# Substitutions in a nanobody against a Colletotrichum protein

The target was a fungal N-terminal domain-containing protein from the Colletotrichum gloeosporioides species complex, or possibly one domain of it: MEVVGAVSSFIAISQALVAGRHIVNVLRDIPKIGSELQSLDFEIQSLASAVKAAEKQQYISRGRQAESLDLKLAKERLEKTVEGLQNLHRRVTRTDEDGNVKARKTRCLFLQKDLADCRDKIRDARDTLHLVLMNMNLEETTCVERHPQKDVHKC

The starting binder was a 121-residue nanobody: EVQLVESGGGLVQAGGSLRLSCAASGRTSSIQDMGWFRQAPGKERTFVARINLVFGITYYADSVKGRFTISRDNAKNTVYLQMNSLKPEDTAIYYCAAVLNDNPNNTFDYWGQGTQVTVSS

Folding the sequences together gives this model.
């Protein structure tokens, strides 16, 4: 039983996104999907970068406060996005007789749509995470302005 | 460097079951996929099953679909091959193998020593 929904940390999400770029390598030689594939790869890398920033922010704050509702919801969206990438991988890959992973033979229009749908979900998850991180940074900056550098731990 | 050690082979009657294990050690964070191959006496080594360690996506040779299940325990760096409804044709040395995450061809780079499975009539 494969359980992507058990991915509950930013570290695990980041690892899944890096592994998900593998699908770009599998599909890269299929004609007529180059732009969709390039867009998907760009959005995966961009989301991975945002997840690393969230991971760093969580480490800096480690254990001082309960995770905000906004961050918890952003994590849930990220988990769904990783699940979508896993489902895409399952639908578009097969093995040859030597056990090497290859693209499934499928109609080009269906593949273009699947790639675009996955890309759009990844971009939306990145945008949501960026907003949450920006709000967390704004709250920290406002807190520092109220509590001069003598005592930043009140924040 | 990655090391792979298989266990669980043995003698079993046709219709029986065995569970093979493959424990990975060394630079296990570099492993993307693991798999099983088998080699019958006098024959070429052939693909049996493959699993992606992150997504858990599995692939099987047609000859074992529905009878064999590959699974993983990432906490133990171990993959398993549950072999059910065994046939004499399944008799072989079973090899564990690994694909590293930096191999652009997605080919198996590391191999275990193998474990013997013998299925008697």

The target site joined two helical stretches, around Ala19 and His22 and around Gln86 and His89, with strands and a loop spanning Thr93 to Lys102. The binder's second complementarity-determining region (CDR2) met both helices and strands, while CDR1 and CDR3 reached target His22. Numbering is sequential along each chain and follows no antibody scheme.

All structures and binding effects described here were computed, not measured. Each variant was compared with its parent sequence, the best design up to that point.

## Pro104→Tyr

The predicted effect of Pro104→Tyr was stronger binding. In CDR3, proline had only grazed target Arg28. Tyrosine lay against target His22 and Asn25, and its backbone formed a hydrogen bond to Asn25. The larger ring probably covered helical surface that proline could not reach. This variant became the parent sequence.

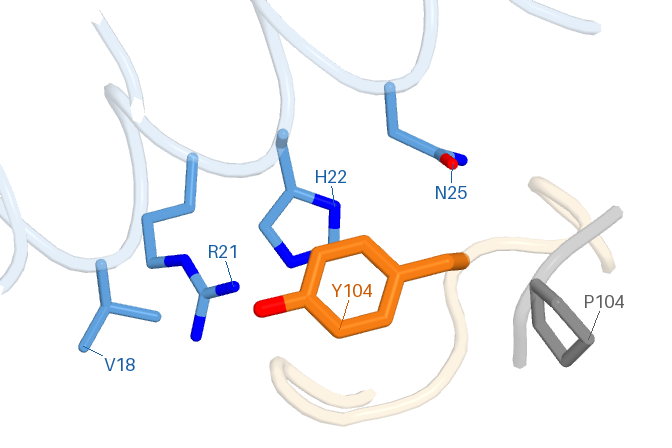
Pro104→Tyr, with the old side chain gray, the new one orange, and target Val18, Arg21, His22 and Asn25 blue. These views use one predicted model apiece and draw its polar contacts as dashes; only those that persist from model to model count as bonds in the text.

## Phe55→Trp

The binder carrying Phe55→Trp was predicted to bind far less well than the parent sequence. This CDR2 phenylalanine nestled among target Ala16, Ala19, Leu85, Gln86 and His89. Tryptophan kept most of those neighbours, added Val4 and Gly20, and hydrogen-bonded to the Ala16 backbone. Elsewhere, binder Phe37 gained target Asp98 and binder Ile57 lost target Arg90. These contacts hardly explain so large a loss, though the bulkier ring may have fitted poorly between the helices.

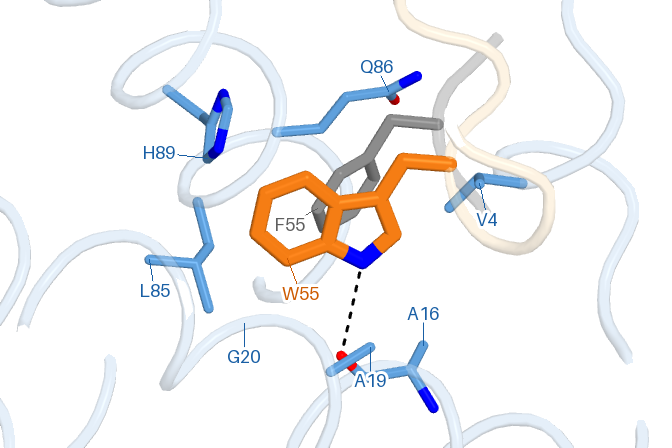
Phe55→Trp among target Val4, Ala16, Ala19, Gly20, Leu85, Gln86 and His89.

## Val54→Pro

Val54→Pro appeared inconsequential for predicted binding. At this CDR2 position, proline retained valine's contacts with target Gln15 and Ala19 but left Ala16. Binder Ile57 gained target Gln86, while binder Gln32 lost its hydrogen bond to target His22. The changes may have offset each other, and valine was kept.

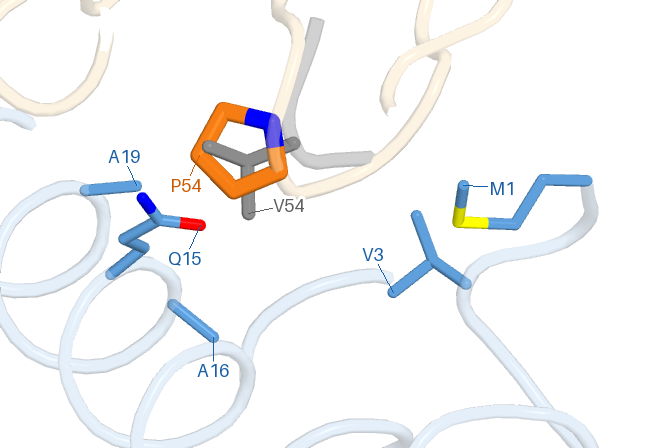
Val54→Pro beside target Gln15, Ala16 and Ala19.

## Ser29→Val/Gln32→Thr

Under Ser29→Val/Gln32→Thr, modelled affinity fell. Both positions lie in CDR1. Serine had brushed target Gln15, and valine found no lasting partner. Glutamine had touched target Ala19 and hydrogen-bonded to His22, whereas the shorter threonine merely rested on His22. Lost reach is a plausible cause, but neither substitution was tried alone.

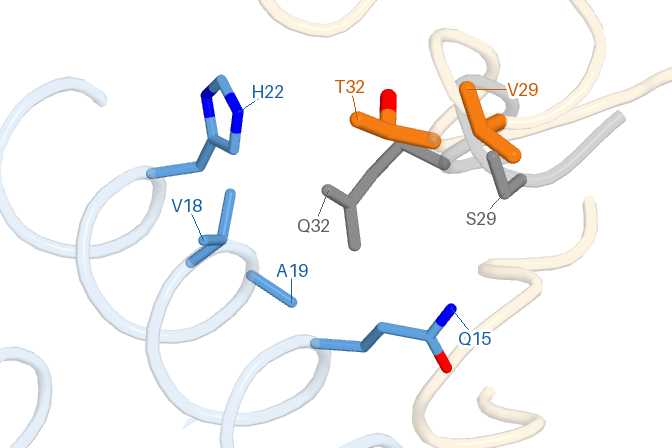
Ser29→Val/Gln32→Thr with target Gln15, Val18, Ala19 and His22.

## Ile57→Thr

The expected result of Ile57→Thr was tighter binding. In CDR2, isoleucine had leaned on target His89 and Arg90. Threonine gave up Arg90 but hydrogen-bonded to His89, while binder Tyr59 lost its own bond to that histidine. Binder Asn52 also gained contact with target His89, and binder Phe55 with target Gly20. A small hydroxyl-bearing side chain probably suited this polar spot better than a hydrocarbon. The substitution was carried forward.

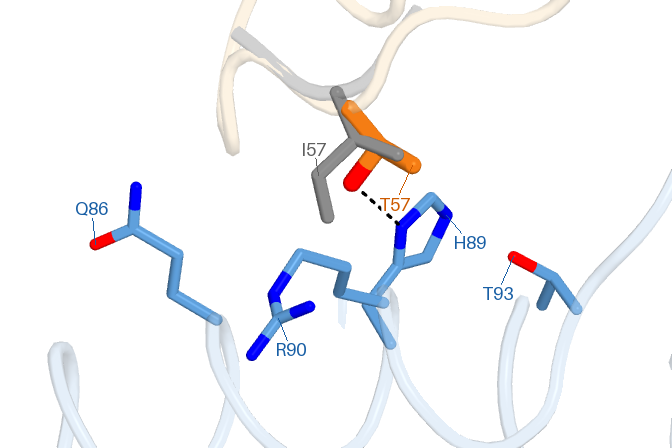
Ile57→Thr near target Gln86, His89, Arg90 and Thr93.

## Arg50→Asn

With Arg50→Asn, the binder fell far short of the parent sequence in predicted binding. The CDR2 arginine had hydrogen-bonded to the backbone of target Gly99 and lain against Val101. The variant could not be placed reliably on the target, so its contacts are unknown. Asparagine was plausibly too short to span the same gap.

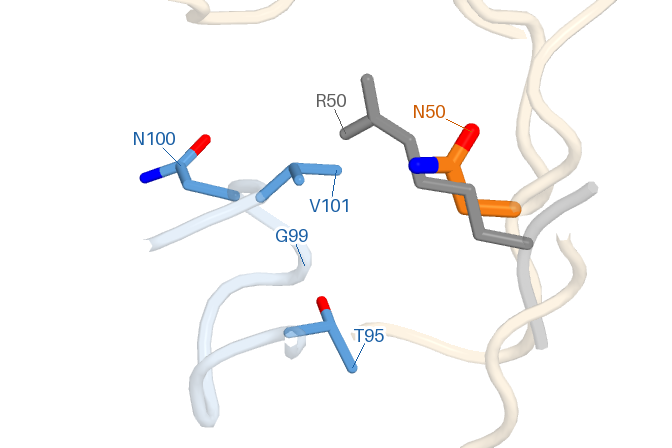
Arg50→Asn with target Thr95, Gly99, Asn100 and Val101.

## Asn52→Phe/Tyr59→Arg

Asn52→Phe/Tyr59→Arg appeared severely detrimental to computed binding. Within CDR2, Asn52 had touched target His89, while Tyr59 had covered target Thr93, Arg94, Thr95 and Val101 and hydrogen-bonded to Thr93. No trustworthy bound structure emerged. Crowding by phenylalanine, or the exchange of a flat ring for a flexible positive side chain, could each have contributed.

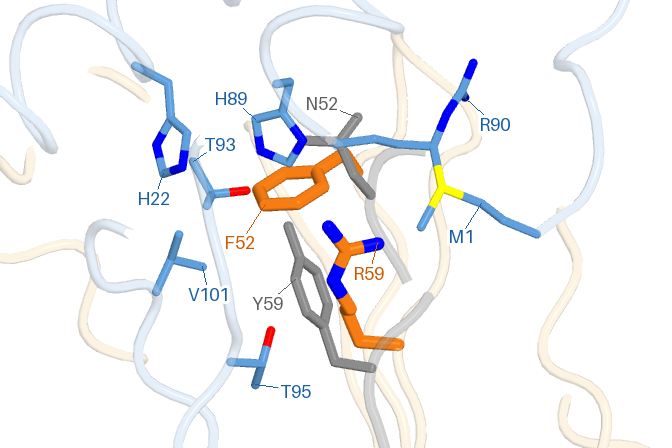
Asn52→Phe/Tyr59→Arg with target His22, His89, Thr93, Thr95 and Val101.

## Tyr59→Phe/Asn101→Val

Predicted affinity moved downward under Tyr59→Phe/Asn101→Val. Phenylalanine preserved tyrosine's packing on the target strands but had no hydroxyl to bond with Thr93. In CDR3, the Asn101 backbone had hydrogen-bonded to target His22, and valine made no persistent contact. Either missing bond, or both, could account for the decline.

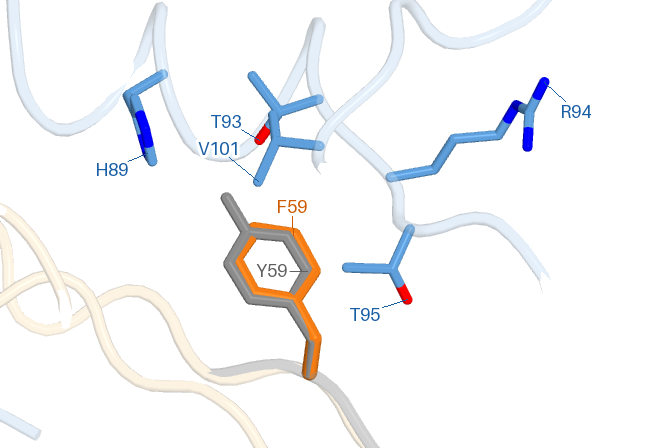
Tyr59→Phe against target His89, Thr93, Arg94, Thr95 and Val101.

## Phe55→His

The predicted effect of Phe55→His was much weaker binding. Phenylalanine had bridged target Ala16, Ala19 and Gly20 on one side and Leu85, Gln86 and His89 on the other. With histidine, the binder's placement was uncertain. A smaller, more polar ring presumably made a poor match for this largely nonpolar pocket.

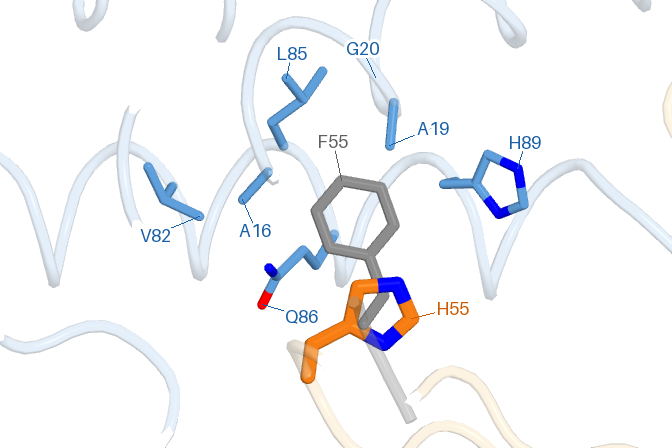
Phe55→His among target Ala16, Ala19, Gly20, Val82, Leu85, Gln86 and His89.

## Asn101→His

The binder carrying Asn101→His underperformed the parent sequence in modelled binding. The backbone hydrogen bond to target His22 disappeared, leaving only a glancing contact. Because a side chain influences the shape of its loop, asparagine may have helped hold the CDR3 backbone where that bond could form.

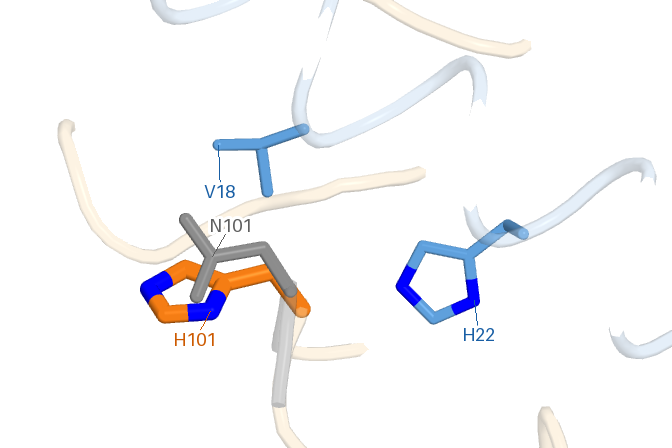
Asn101→His beside target Val18 and His22.

## Val54→Pro with Thr57 present

Val54→Pro, now on the parent sequence containing Thr57, again appeared neutral for predicted binding. Valine and proline both sat against target Ala16 and Ala19, suggesting that either compact nonpolar residue could cover those alanines. Valine stayed.

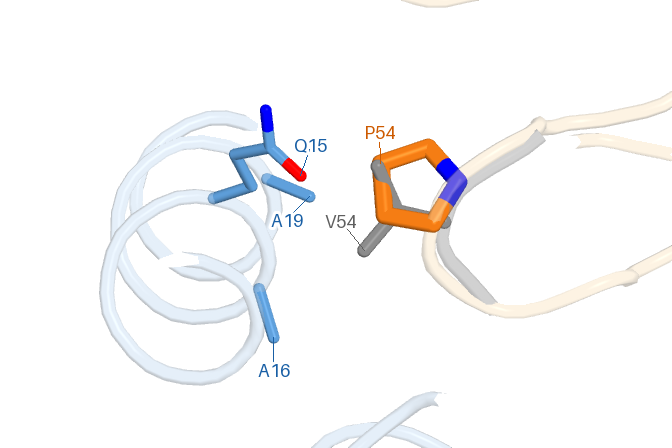
Val54→Pro next to target Gln15, Ala16 and Ala19.

## Gln32→Tyr

Under Gln32→Tyr, computed affinity scarcely moved. Glutamine's hydrogen bond to target His22 was lost, but tyrosine still touched that residue and also reached Ala19. Broader packing may have paid for the missing bond, which the smaller threonine tried earlier was less equipped to do. The substitution was not adopted.

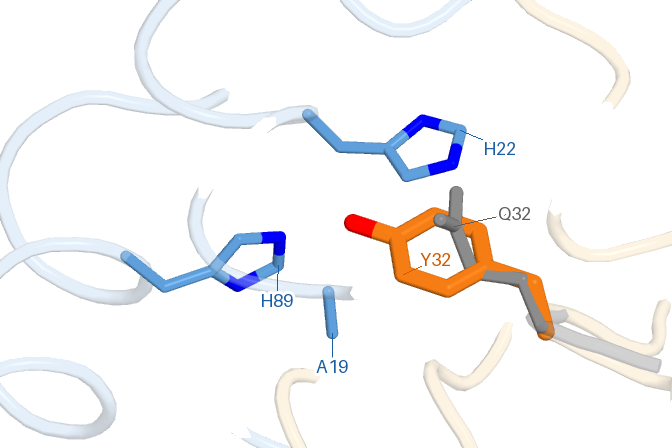
Gln32→Tyr with target Ala19, His22 and His89.

## Thr57→Gln/Phe108→Asn

The expected result of Thr57→Gln/Phe108→Asn was a large loss of binding. Thr57 had hydrogen-bonded to target His89, whereas Phe108 in CDR3 had only skimmed target Gly99. The variant yielded no dependable complex. Glutamine may have been too long for threonine's bond, or phenylalanine may have supported the binder's own loop; the two effects could not be separated.

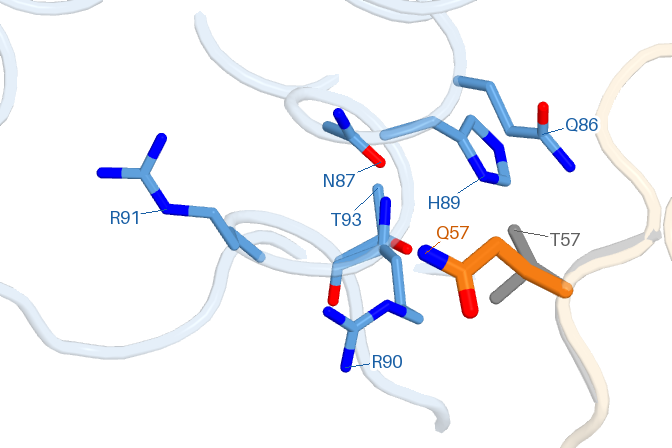
Thr57→Gln, laid onto the parent sequence's pose, near target Gln86, His89, Arg90 and Thr93.

## Phe55→Glu

With Phe55→Glu, the binder was predicted to bind far more weakly than the parent sequence, and no convincing bound arrangement was found. The substitution removed the ring lodged against target Ala16, Ala19 and Leu85. Burying a carboxylate there would mean stripping away its water for little return, a probable reason for the loss.

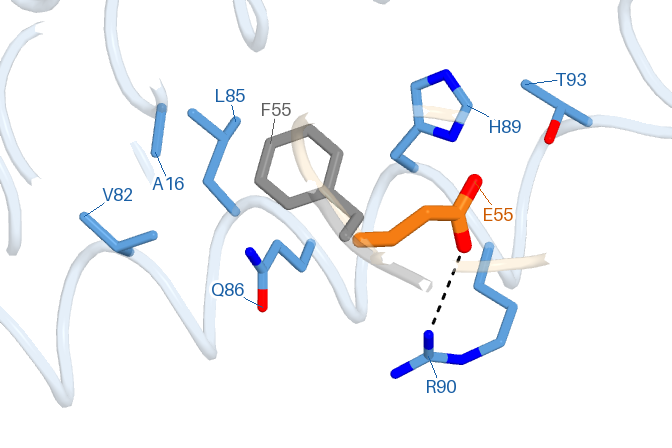
Phe55→Glu with target Ala16, Val82, Leu85, Gln86 and His89.

## Tyr59→Val/Thr107→Leu

Tyr59→Val/Thr107→Leu appeared highly damaging to modelled binding. The new contacts could not be assigned with confidence. Valine lacked both the ring that had covered the target strands and the hydroxyl that had bonded to Thr93. Thr107 in CDR3 had made only faint contact with target Asn100, so position 59 is the likelier cause, although it was not isolated.

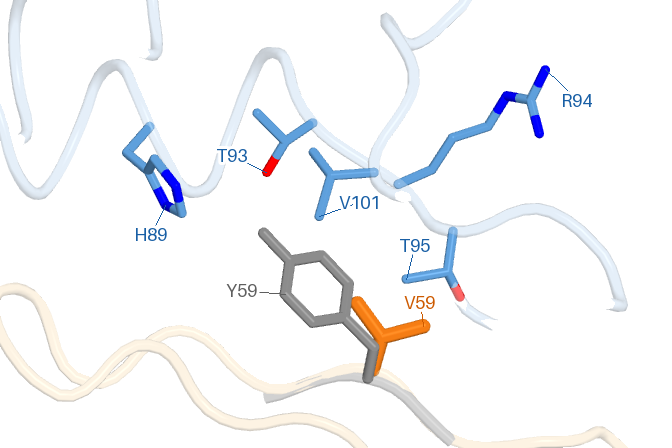
Tyr59→Val, laid onto the parent sequence's pose, with target His89, Thr93, Arg94, Thr95 and Val101.

## Ser29→Phe/Asn105→Ser

Predicted affinity rose under Ser29→Phe/Asn105→Ser. Neither Ser29 in CDR1 nor Asn105 in CDR3 had held a steady target contact. Afterwards, Phe29 just grazed target Gln15 and Ser105 remained unengaged. Binder Gln32 gained target Ala19, while binder Phe55 lost target Gly20. These small shifts do not explain the gain, and neither substitution can be credited alone. Both entered the parent sequence.

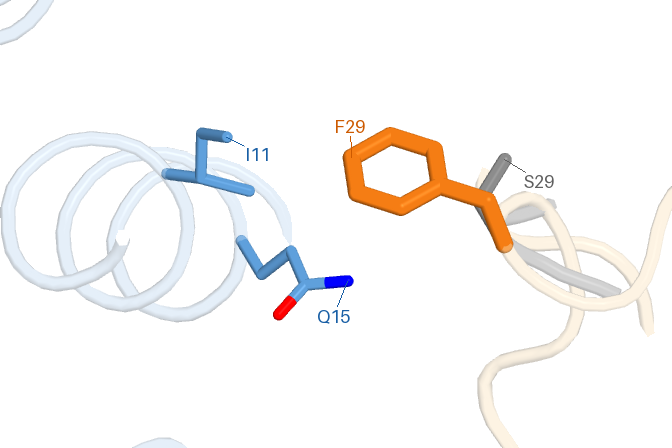
Ser29→Phe near target Ile11 and Gln15.

## Asn52→Met/Asn101→Met

The computed effect of Asn52→Met/Asn101→Met was weaker binding. Met52 kept target His89 and added Ala19, and binder Phe55 regained target Gly20. However, Met101 lost asparagine's contact with target Val18 and its backbone bond to His22. Binder Tyr104 also lost its packing against target His22 and its bond to Asn25, and binder Gln32 left target Ala19. A disturbed CDR3 may have outweighed the extra CDR2 packing.

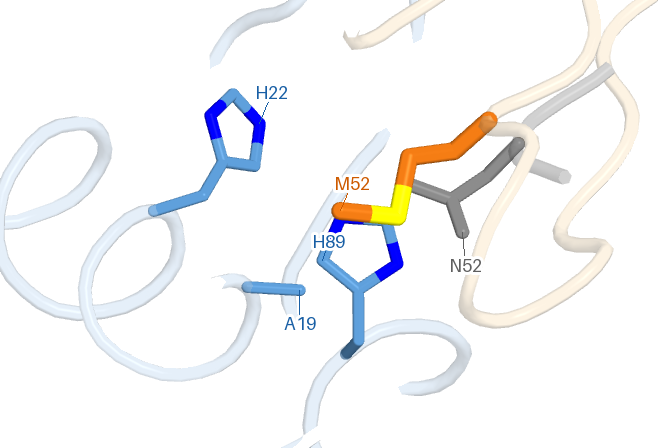
Asn52→Met with target Ala19, His22 and His89.

## Phe29→Gln

The binder carrying Phe29→Gln roughly matched the parent sequence in predicted binding. Both side chains only brushed target Gln15, which suggests that the earlier gain did not require an aromatic ring here. Phenylalanine was retained.

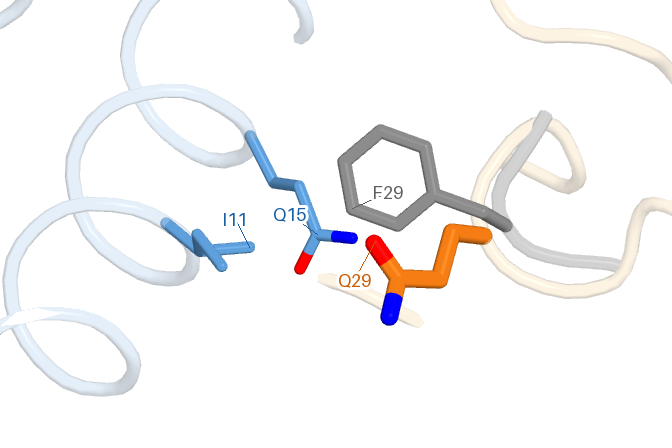
Phe29→Gln near target Ile11 and Gln15.

## The final design

The best design combined Ser29→Phe/Ile57→Thr/Pro104→Tyr/Asn105→Ser: EVQLVESGGGLVQAGGSLRLSCAASGRTFSIQDMGWFRQAPGKERTFVARINLVFGTTYYADSVKGRFTISRDNAKNTVYLQMNSLKPEDTAIYYCAAVLNDNYSNTFDYWGQGTQVTVSS

It was predicted to bind far better than the starting nanobody, and its interface was modelled with confidence.

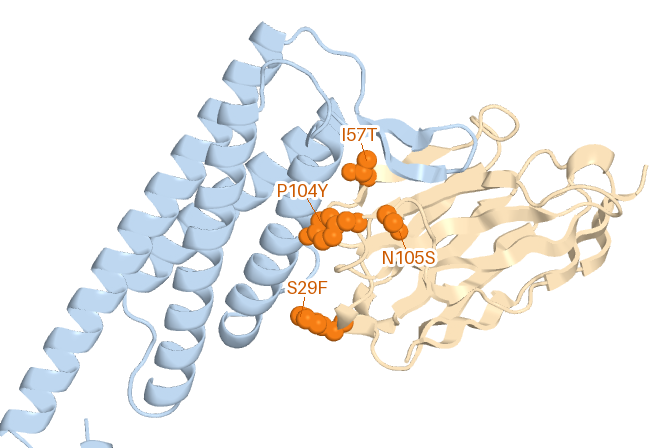
The final complex, with the target pale blue, the binder pale orange and the side chains that differ from the start as orange spheres.

## What this target wants from a binder

The predictions favored an interface built around CDR2. Binder position 55 called for phenylalanine between the target helices, since larger, more polar and charged replacements all fared far worse. Position 50 favored a long arginine reaching the backbone of target Gly99, and position 57 a small threonine bonding to target His89. Tyr59 supplied a ring and a hydroxyl to the target strands. Every variant replacing it or Asn52 did worse, although each carried a second substitution.

Around target His22 and Asn25, the predictions favored binder Tyr104 for packing and binder Asn101, apparently for backbone positioning. Binder position 32 accepted glutamine or tyrosine, position 54 valine or proline, and position 29 phenylalanine or glutamine. In the final framework, Phe47 lay against target Thr95, Asp98 and Gly99, and Arg72 formed a salt bridge with target Glu2, but neither was varied.

The predictions argued against shortening Arg50, altering the Phe55 ring or replacing Asn101. They also cautioned against adding bulk merely to touch more of the target, because tryptophan at position 55 reached new neighbours and was still expected to bind far more weakly.